The target is a DinB family protein from Bacteroidota. The site is a mostly helical surface, with a nonpolar stretch flanked by charged side chains.

Target sequence: MPYELSPDEYAPFYADYVKQVADLSPADELARQLATVPATFLRFSDEQALYRYEAGKWSLKEVLGHLTDSERIFAARALRMARGDKTPLPGFDQNTYIGPAHFDQRSLVDLMDEFRAVRMATLALLRSLGAEELQRRGTASGATVSVRALFVIMAGHVRHHLAIVQQRYLPGMQ

Starting binder, a 63-residue minibinder: MSLREIERGRYSKEELKRIFIRMLEEAAGAASYLLSQGDIEGFEQALEEIDRIWSFIIRRFER

Backbone model:
């Protein structure tokens, strides 16, 4: 069942991610992405997955690695807030993670395997949470966010990047 | 078609990719349907099937 999020459950920065999945069950969409992610990426060779649609943009491997990195961070926030931990949590600068991660040196299948493992853990965490835990709130990156909003954001974030792959990457790879 | 039948067949790499994607899409559709019916146990079993298909993909296309 979809969550009916209030705008005060997430920073305005995340509004586009929330909109993309607003009418969807997060558990359903997160599970479906175990099919839509490989449907998007499995078609490419490792060489093709180094493609960037413009100088200074990420490769397809870096996009996929970023999905996994971001999910680990969002899931860690969800875990801590679900446990009632009120500690303000830091933000992260996604651009500074790409260089040290060396995603281009990993095979596409290895990157997909990490995404799968992290998503399965995300789904297990979500399954363990009841309505009370899902409604808890915490502070991340200086803004209030609810546990349930973090799962919506995880689903919308992947959807956002898959749309970019379709719109910006695929046309130049035909 | 089962994973065992796929293992016994002779498929090109590209045919296998299409087969695995179709299997994942079918399993995800089943998960979605079962969840919509409130069948949580069925949903979880469908997630386990998705994970089995992934394991075959990883093993077949391993680095």
């Amino acid at each position: 069942m979809p969550y009916e999020l209030s705008p005060d459950e997430y920073a305005p920065f995340y509004a586009d991610y929330v909109k993309q999945v607003a009418d969807l069950s997060p558990a359903d969409e997160l599970a479906r992405q175990l099919a839509t992610v490989p449907a998007t990426f499995l078609r490419f060779s490792d060489e093709q997955a180094l493609y960037r649609y413009e100088a200074g943009k990420w490769s397809l491997k870096e996009v996929l690695g970023h999905l996994t990195d971001s999910e680990r961070i969002f899931a860690a926030r969800a875990l801590r807030m679900a446990r009632g931990d009120k500690t303000p949590l830091p933000g992260f600068d996604q651009n500074t993670y790409i260089g040290p991660a060396h995603f281009d040196q990993r095979s596409l299948v290895d990157l997909m395997d990490e995404f799968r493992a992290v998503r399965m853990a995300t789904l297990a965490l979500l399954r363990s949470l009841g309505a009370e835990e899902l409604q808890r709130r915490g502070t991340a990156s200086g803004a209030t966010v609810s546990v349930r909003a973090l799962f919506v954001i995880m689903a919308g974030h992947v959807r956002h990047h898959l749309a970019i792959v379709q719109q910006r990457y695929l046309p130049g790879m035909q | 078609m089962s994973l065992r039948e796929i293992e016994r067949g002779r498929y090109s790499k590209e045919e296998l990719k299409r087969i695995f994607i179709r299997m994942l899409e079918e399993a995800a559709g089943a998960a979605s349907y079962l969840l919509s019916q409130g069948d949580i146990e069925g949903f979880e079993q469908a997630l386990e099937e998705i994970d089995r298909i992934w394991s075959f993909i990883i093993r077949r296309f391993e680095r």

All structures and outcomes here were computed, and none was checked by experiment.

The site spans target residues D28 to S45 and V109 to R116, and the starting binder met it with its second and third helices. Binder I21, L24, I50 and I57 covered the target's L34, A35, P38, A39 and L42. Binder W54 lay against target L34, P38, M112 and R116 and hydrogen-bonded to the L34 backbone. Around them, binder K17 bonded to the backbone of target L42, while binder E44 and D51 paired with target R127 and R116. Mutations always refer to the binder, and each design was compared with the best design so far, initially the starting one.

L24T+E44Q+W54M+R63K gave a much poorer predicted binder. It could not be placed reliably on the target, so only the old contacts offered clues. Threonine shortened the side chain facing target A35 and P38, glutamine removed the charge paired with target R127, and methionine lacked the ring and NH of W54. Any of these could have mattered.

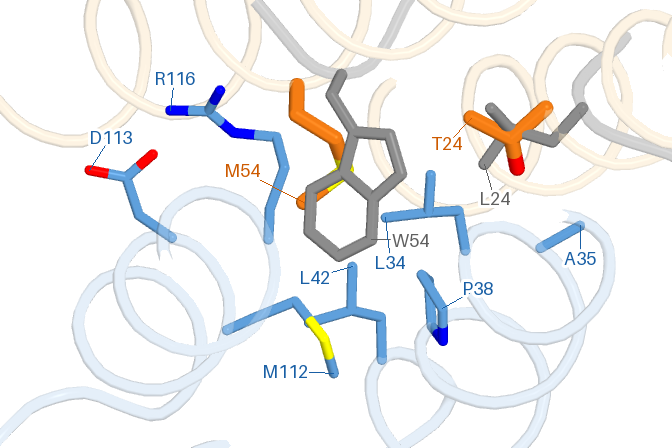
W54M and L24T near target L34, A35, P38 and R116, with old side chains gray, new ones orange and target residues blue. Only one of the repeated predictions is pictured each time, with dashes for its possible hydrogen bonds; the description keeps to bonds found in a majority of the models.

I40E+L47M+E62R was also a much poorer predicted binder. Binder E40 and R62 formed new salt bridges with target R127 and D110, while M47 traded target A31 and L123 for L34 and M120. The contacts did not explain the drop, but added salt bridges evidently did not guarantee a gain.

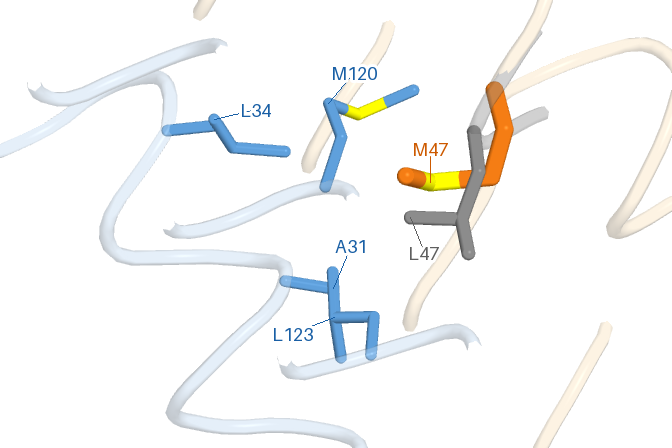
L47M among target A31, L34, M120 and L123.

R4E+L24F+S32D+I57L was a comparable predicted binder and was not kept. The larger F24 reached target A39 as well as A35 and P38, and L57 stayed against target L42. Binder D32 exchanged the serine's hydrogen bond to target D28 for a salt bridge with R32. Position 4 stayed clear of the target.

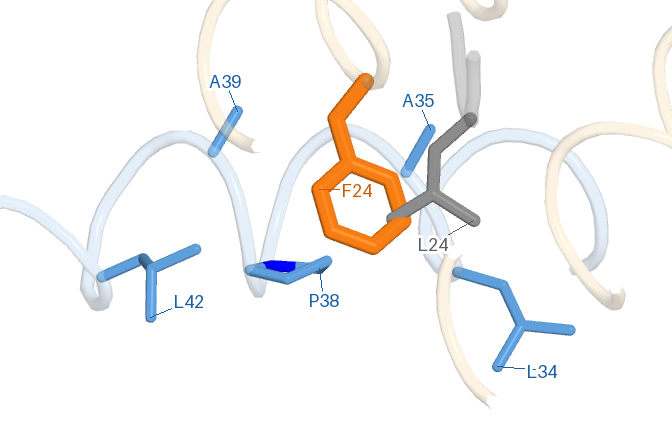
L24F beside target A35, P38 and A39.

With E44P+W54Q+I57F, the result was a far poorer predicted binder, with no dependable placement. Proline removed the charge that had paired with target R127 and may have distorted the third helix. Glutamine put a small polar group where tryptophan had covered target P38 and M112, and phenylalanine added bulk at the position facing target L42.

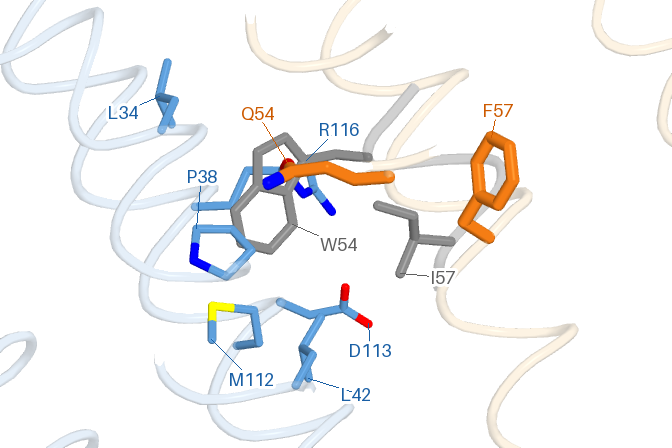
W54Q and I57F near target L34, P38, L42 and M112.

R4E+S32D+F43Y+W54F made a much poorer predicted binder. F54 still met target P38, M112 and R116 but lost L34, including the backbone hydrogen bond, which phenylalanine cannot donate. Binder Y43 left target A27 and A31 for R127. Binder D32 paired with target R32 but also sat near the like charge of D28, so several causes were plausible.

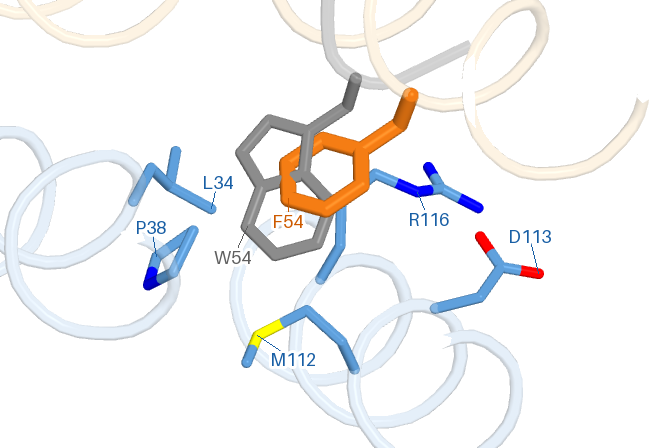
W54F with target L34, P38, M112 and R116.

I21F+F43L+E44V+I58R produced a far poorer predicted binder whose position on the target was uncertain. The old I21 had fitted against target A39 and L42, F43 against A27 and A31, and I58 against V109 and D113. All changed size or charge together, and the salt bridge from binder E44 was no longer possible.

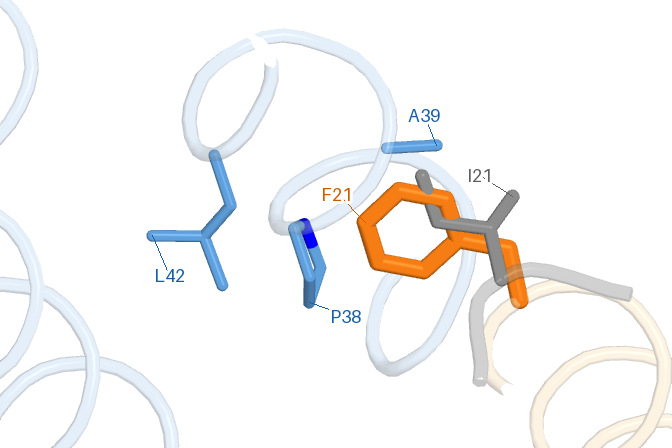
I21F near target P38, A39 and L42.

L24F+S32D+I58L was neither a better nor a poorer predicted binder, and the starting design stayed in place. F24 again extended to target A39, but D32 only grazed target R32, and L58 kept target D113 while losing V109. Small gains and losses may have cancelled.

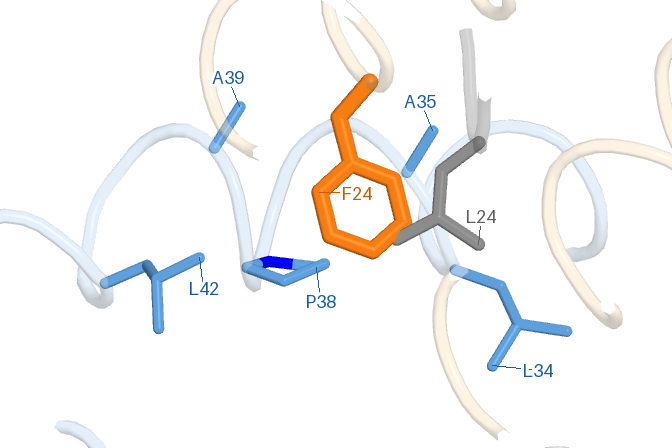
L24F against target A35, P38 and A39.

K17R+W54Y+S55D+I58R came out as a much poorer predicted binder. The pose shifted, with Y54 hydrogen-bonding to target D113 instead of the L34 backbone and R58 forming a salt bridge with the same aspartate. Binder R17 kept its bond to the target L42 backbone, while D55 made no lasting contact. The new polar links may have been poor compensation for the tryptophan's fit.

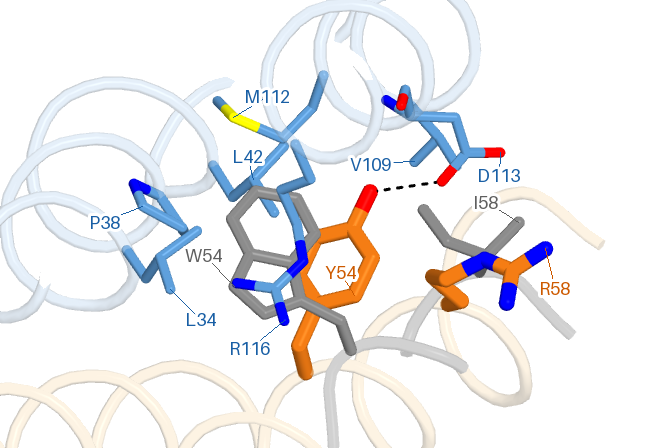
W54Y and I58R near target L34, P38, D113 and R116.

S32A+I57L+F61D was a far poorer predicted binder. Alanine touched target D28 and R32 but had no hydroxyl to bond with either, and contact with target L42 weakened at both L57 and K17 of the binder. D61 brought a charge against nonpolar target V109, probably an unfavorable setting for it.

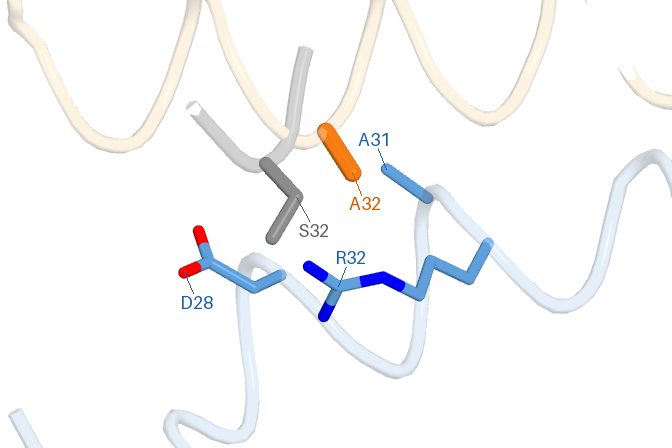
S32A beside target D28, A31 and R32.

K17E+E25D+F43L+F61Q yielded a much poorer predicted binder that found no well-defined position. Glutamate could not replace binder K17 as a hydrogen-bond donor to the target L42 backbone, and leucine offered less surface than F43 to target A27 and A31. Binder E25 and F61 had made only marginal contacts, although that did not rule them out.

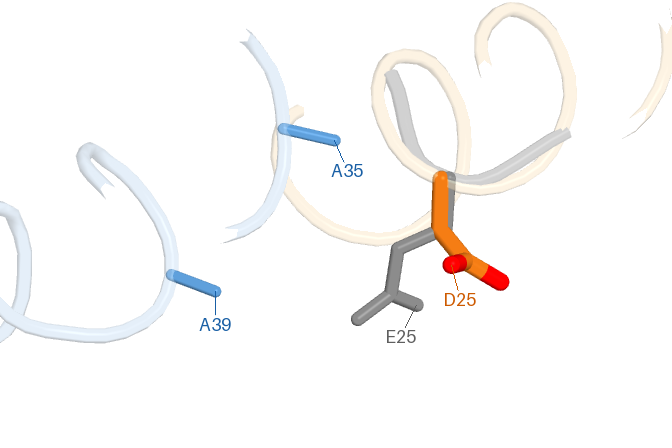
E25D near target A35 and A39, with the variant laid onto the earlier design's pose.

M23L+S32D+D51S+F61L was likewise a much poorer predicted binder. S51 reduced the salt bridge with target R116 to a hydrogen bond and no longer reached M120, and binder K17 lost its backbone bond. Binder D32 paired with target R32, L61 only brushed the target, and L23 stayed away. Since S32D had appeared in two comparable designs, the lost charge at 51 was a likelier suspect.

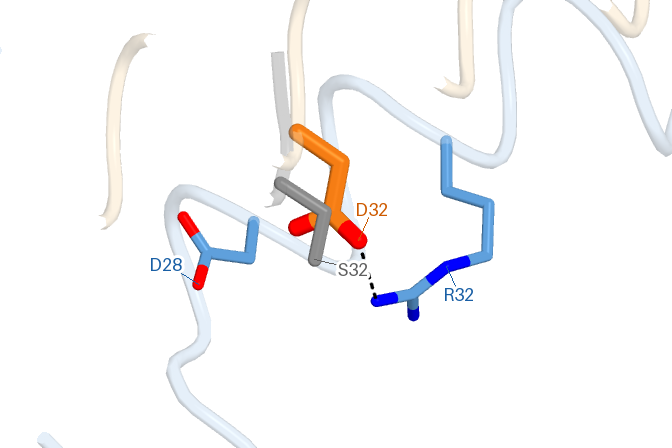
S32D with target D28 and R32.

L24F+L34Y+I57L was a better predicted binder and became the best design so far, carrying all three mutations forward. F24 spread over target A35, P38, A39 and L42, a nonpolar patch suited to a broad ring, and L57 held its contact with L42. Binder K17 moved its hydrogen bond to the target F44 backbone, and binder E25 paired with target R43. Binder Y34 made no steady contact. L24F and I57L had already appeared together without a gain, so adding L34Y or leaving out R4E and S32D may have made the difference.

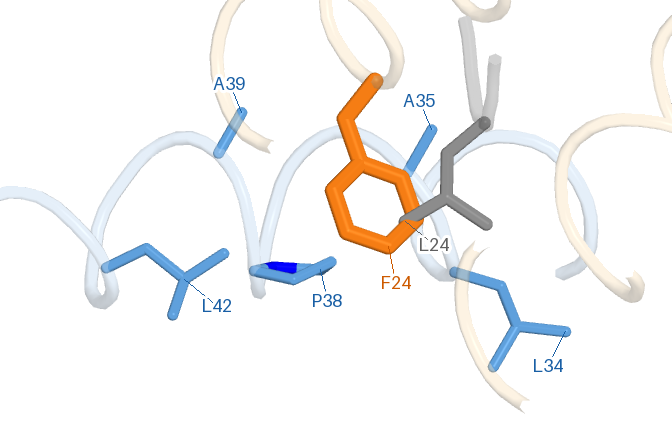
L24F over target A35, P38, A39 and L42.

On this new background, F24M+A28L+L35P+L57W gave a much poorer predicted binder. M24 retained only target A35, and P35 lost target D28 while placing a helix breaker in the binder's second helix. L28 settled against target R32, A35 and T36, and W57 reached target V109, but these additions apparently did not make up for the losses.

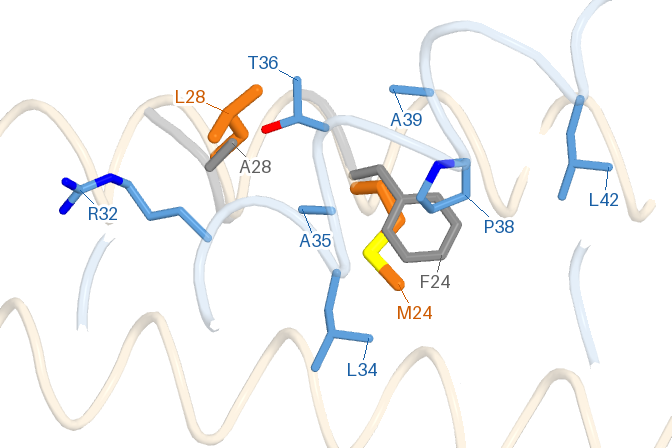
F24M and A28L along target R32, A35, T36 and P38.

F20S+E25D+E62R was a poorer predicted binder. The shorter D25 lost the salt bridge with target R43, and S20, like the phenylalanine before it, hardly met target L42. R62 paired with target D113, but binder R63 lost its own link to that residue, so the new bridge seemed only to replace an old one.

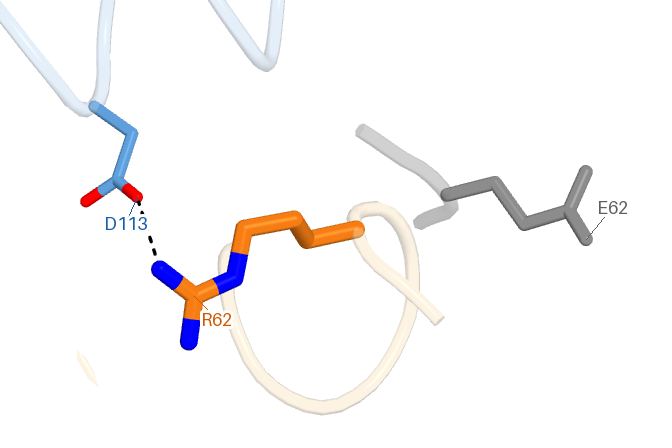
E62R beside target D113.

I21V+W54F+F61P+E62K also made a poorer predicted binder. V21 kept target L42 and R43, and F54 covered target L34, P38, M112 and R116, but the backbone hydrogen bond was again missing. P61 gave up target V109, K62 found no steady partner, and binder R63 lost its bridge to target D113. Both the missing indole NH and a disturbed helix end could have contributed.

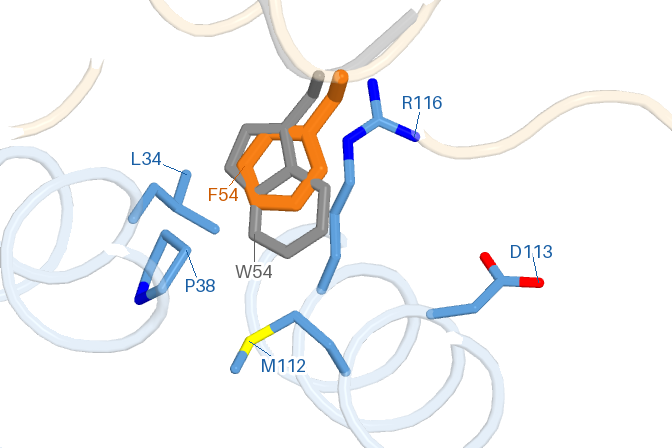
W54F among target L34, P38, M112 and R116.

K17E+I50L+I58Y+E62S proved a far poorer predicted binder and could not be placed with confidence. Position 17 lost the donor that had bonded to the target F44 backbone. Leucine reshaped the side chain that had rested on target L34 and A35, and tyrosine added bulk at the position facing target D113. The old E62 had scarcely been involved.

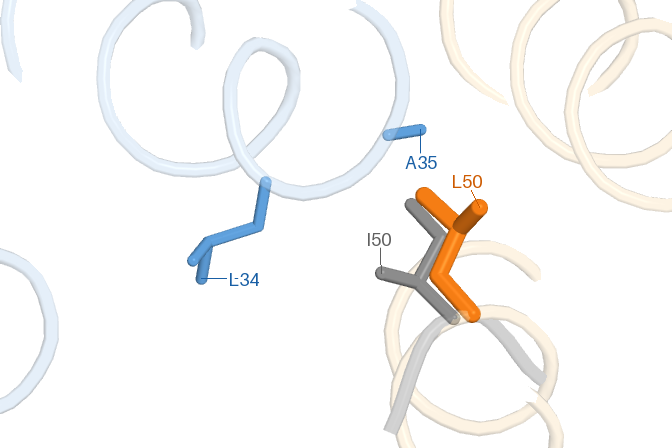
I50L near target L34 and A35, with the variant laid onto the earlier design's pose.

F20L+A28E+L47M+E62R was a better predicted binder, and all four mutations passed into the best design so far. L20 made firmer contact with target L42, E28 lay along target R32, A35 and T36 without a salt bridge, and M47 kept target A31. R62 paired with both D110 and D113 of the target, an acidic spot suited to arginine, as binder R63 let go of D113. Meanwhile, binder F24 drew back to target A35 and P38. L47M and E62R had both appeared in poorer designs, so the gain seemed to depend on the combination.

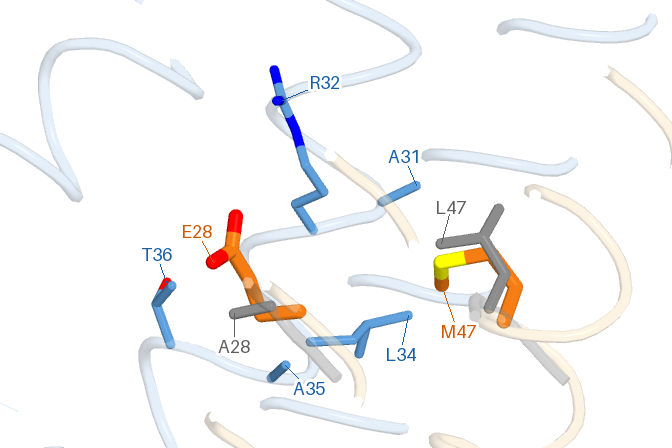
A28E and L47M with target A31, R32, A35 and T36.

F24L+S32T+L57Y gave a much poorer predicted binder. L24 still touched target A35 and P38 and added A39, while Y57 extended from target L42 to V109 and M112. However, T32 lost the serine's hydrogen bond, now made to target R32, and binder A31 and L35 also lost that arginine. Loosening at this end may have outweighed the extra contact elsewhere.

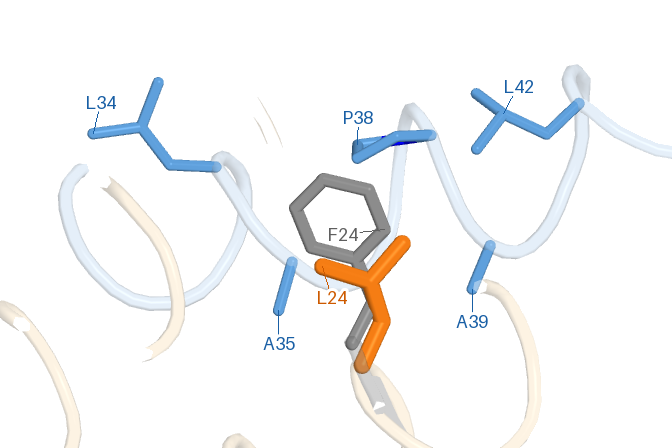
F24L beside target A35, P38 and A39.

K17Y+F24L+I58V was a far poorer predicted binder, with no trustworthy placement. Tyrosine replaced the flexible lysine that had lain along target L42 and bonded to the F44 backbone. The side chains that had met target A35 and P38 (position 24) and D113 (position 58) both became smaller, and the three effects could not be separated.

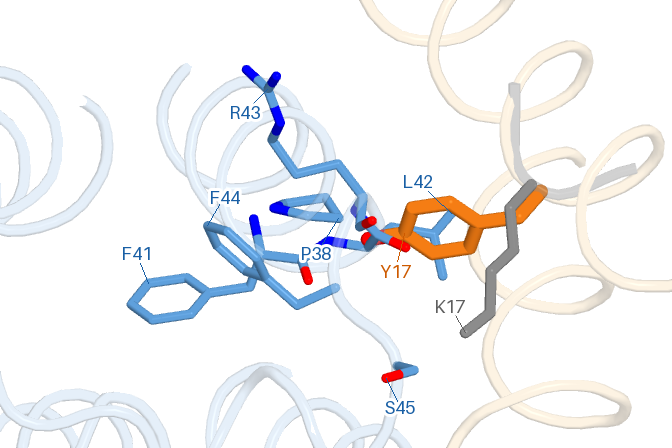
K17Y near target L42, R43 and F44, with the variant laid onto the earlier design's pose.

The best design overall carried F20L+L24F+A28E+L34Y+L47M+I57L+E62R. It was a much better predicted binder than the start, with a confidently modelled interface.

Final binder: MSLREIERGRYSKEELKRILIRMFEEAEGAASYYLSQGDIEGFEQAMEEIDRIWSFLIRRFRR

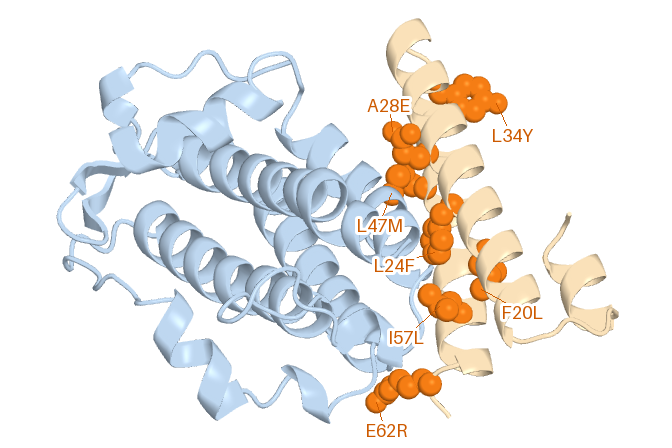
The final complex, with the target pale blue, the binder pale orange and side chains that differ from the start as orange spheres.

Because mutations always came in groups, the preferences at single positions remained inferences. The predictions favored nonpolar cover for the target's L34 to L42 stretch, supplied by binder L20, I21, F24, I50 and L57, with M47 against target A31 and F61 against V109. They favored tryptophan at 54, which combined a broad ring over target P38, M112 and R116 with a hydrogen bond to the L34 backbone. Every design that replaced it was a poorer predicted binder.

Around this core, the predictions favored binder K17 bonding to the target backbone, D51 pairing with target R116, and R62 facing target D110 and D113. Binder E28, S32 and L35 gathered around target R32, and an aliphatic residue such as isoleucine suited position 58 beside target D113. The predictions went against designs with prolines in the contacting helices, aromatic residues at 57, replacements for K17, or a smaller side chain in place of F24. Extra salt bridges did not rescue designs that gave up established contacts.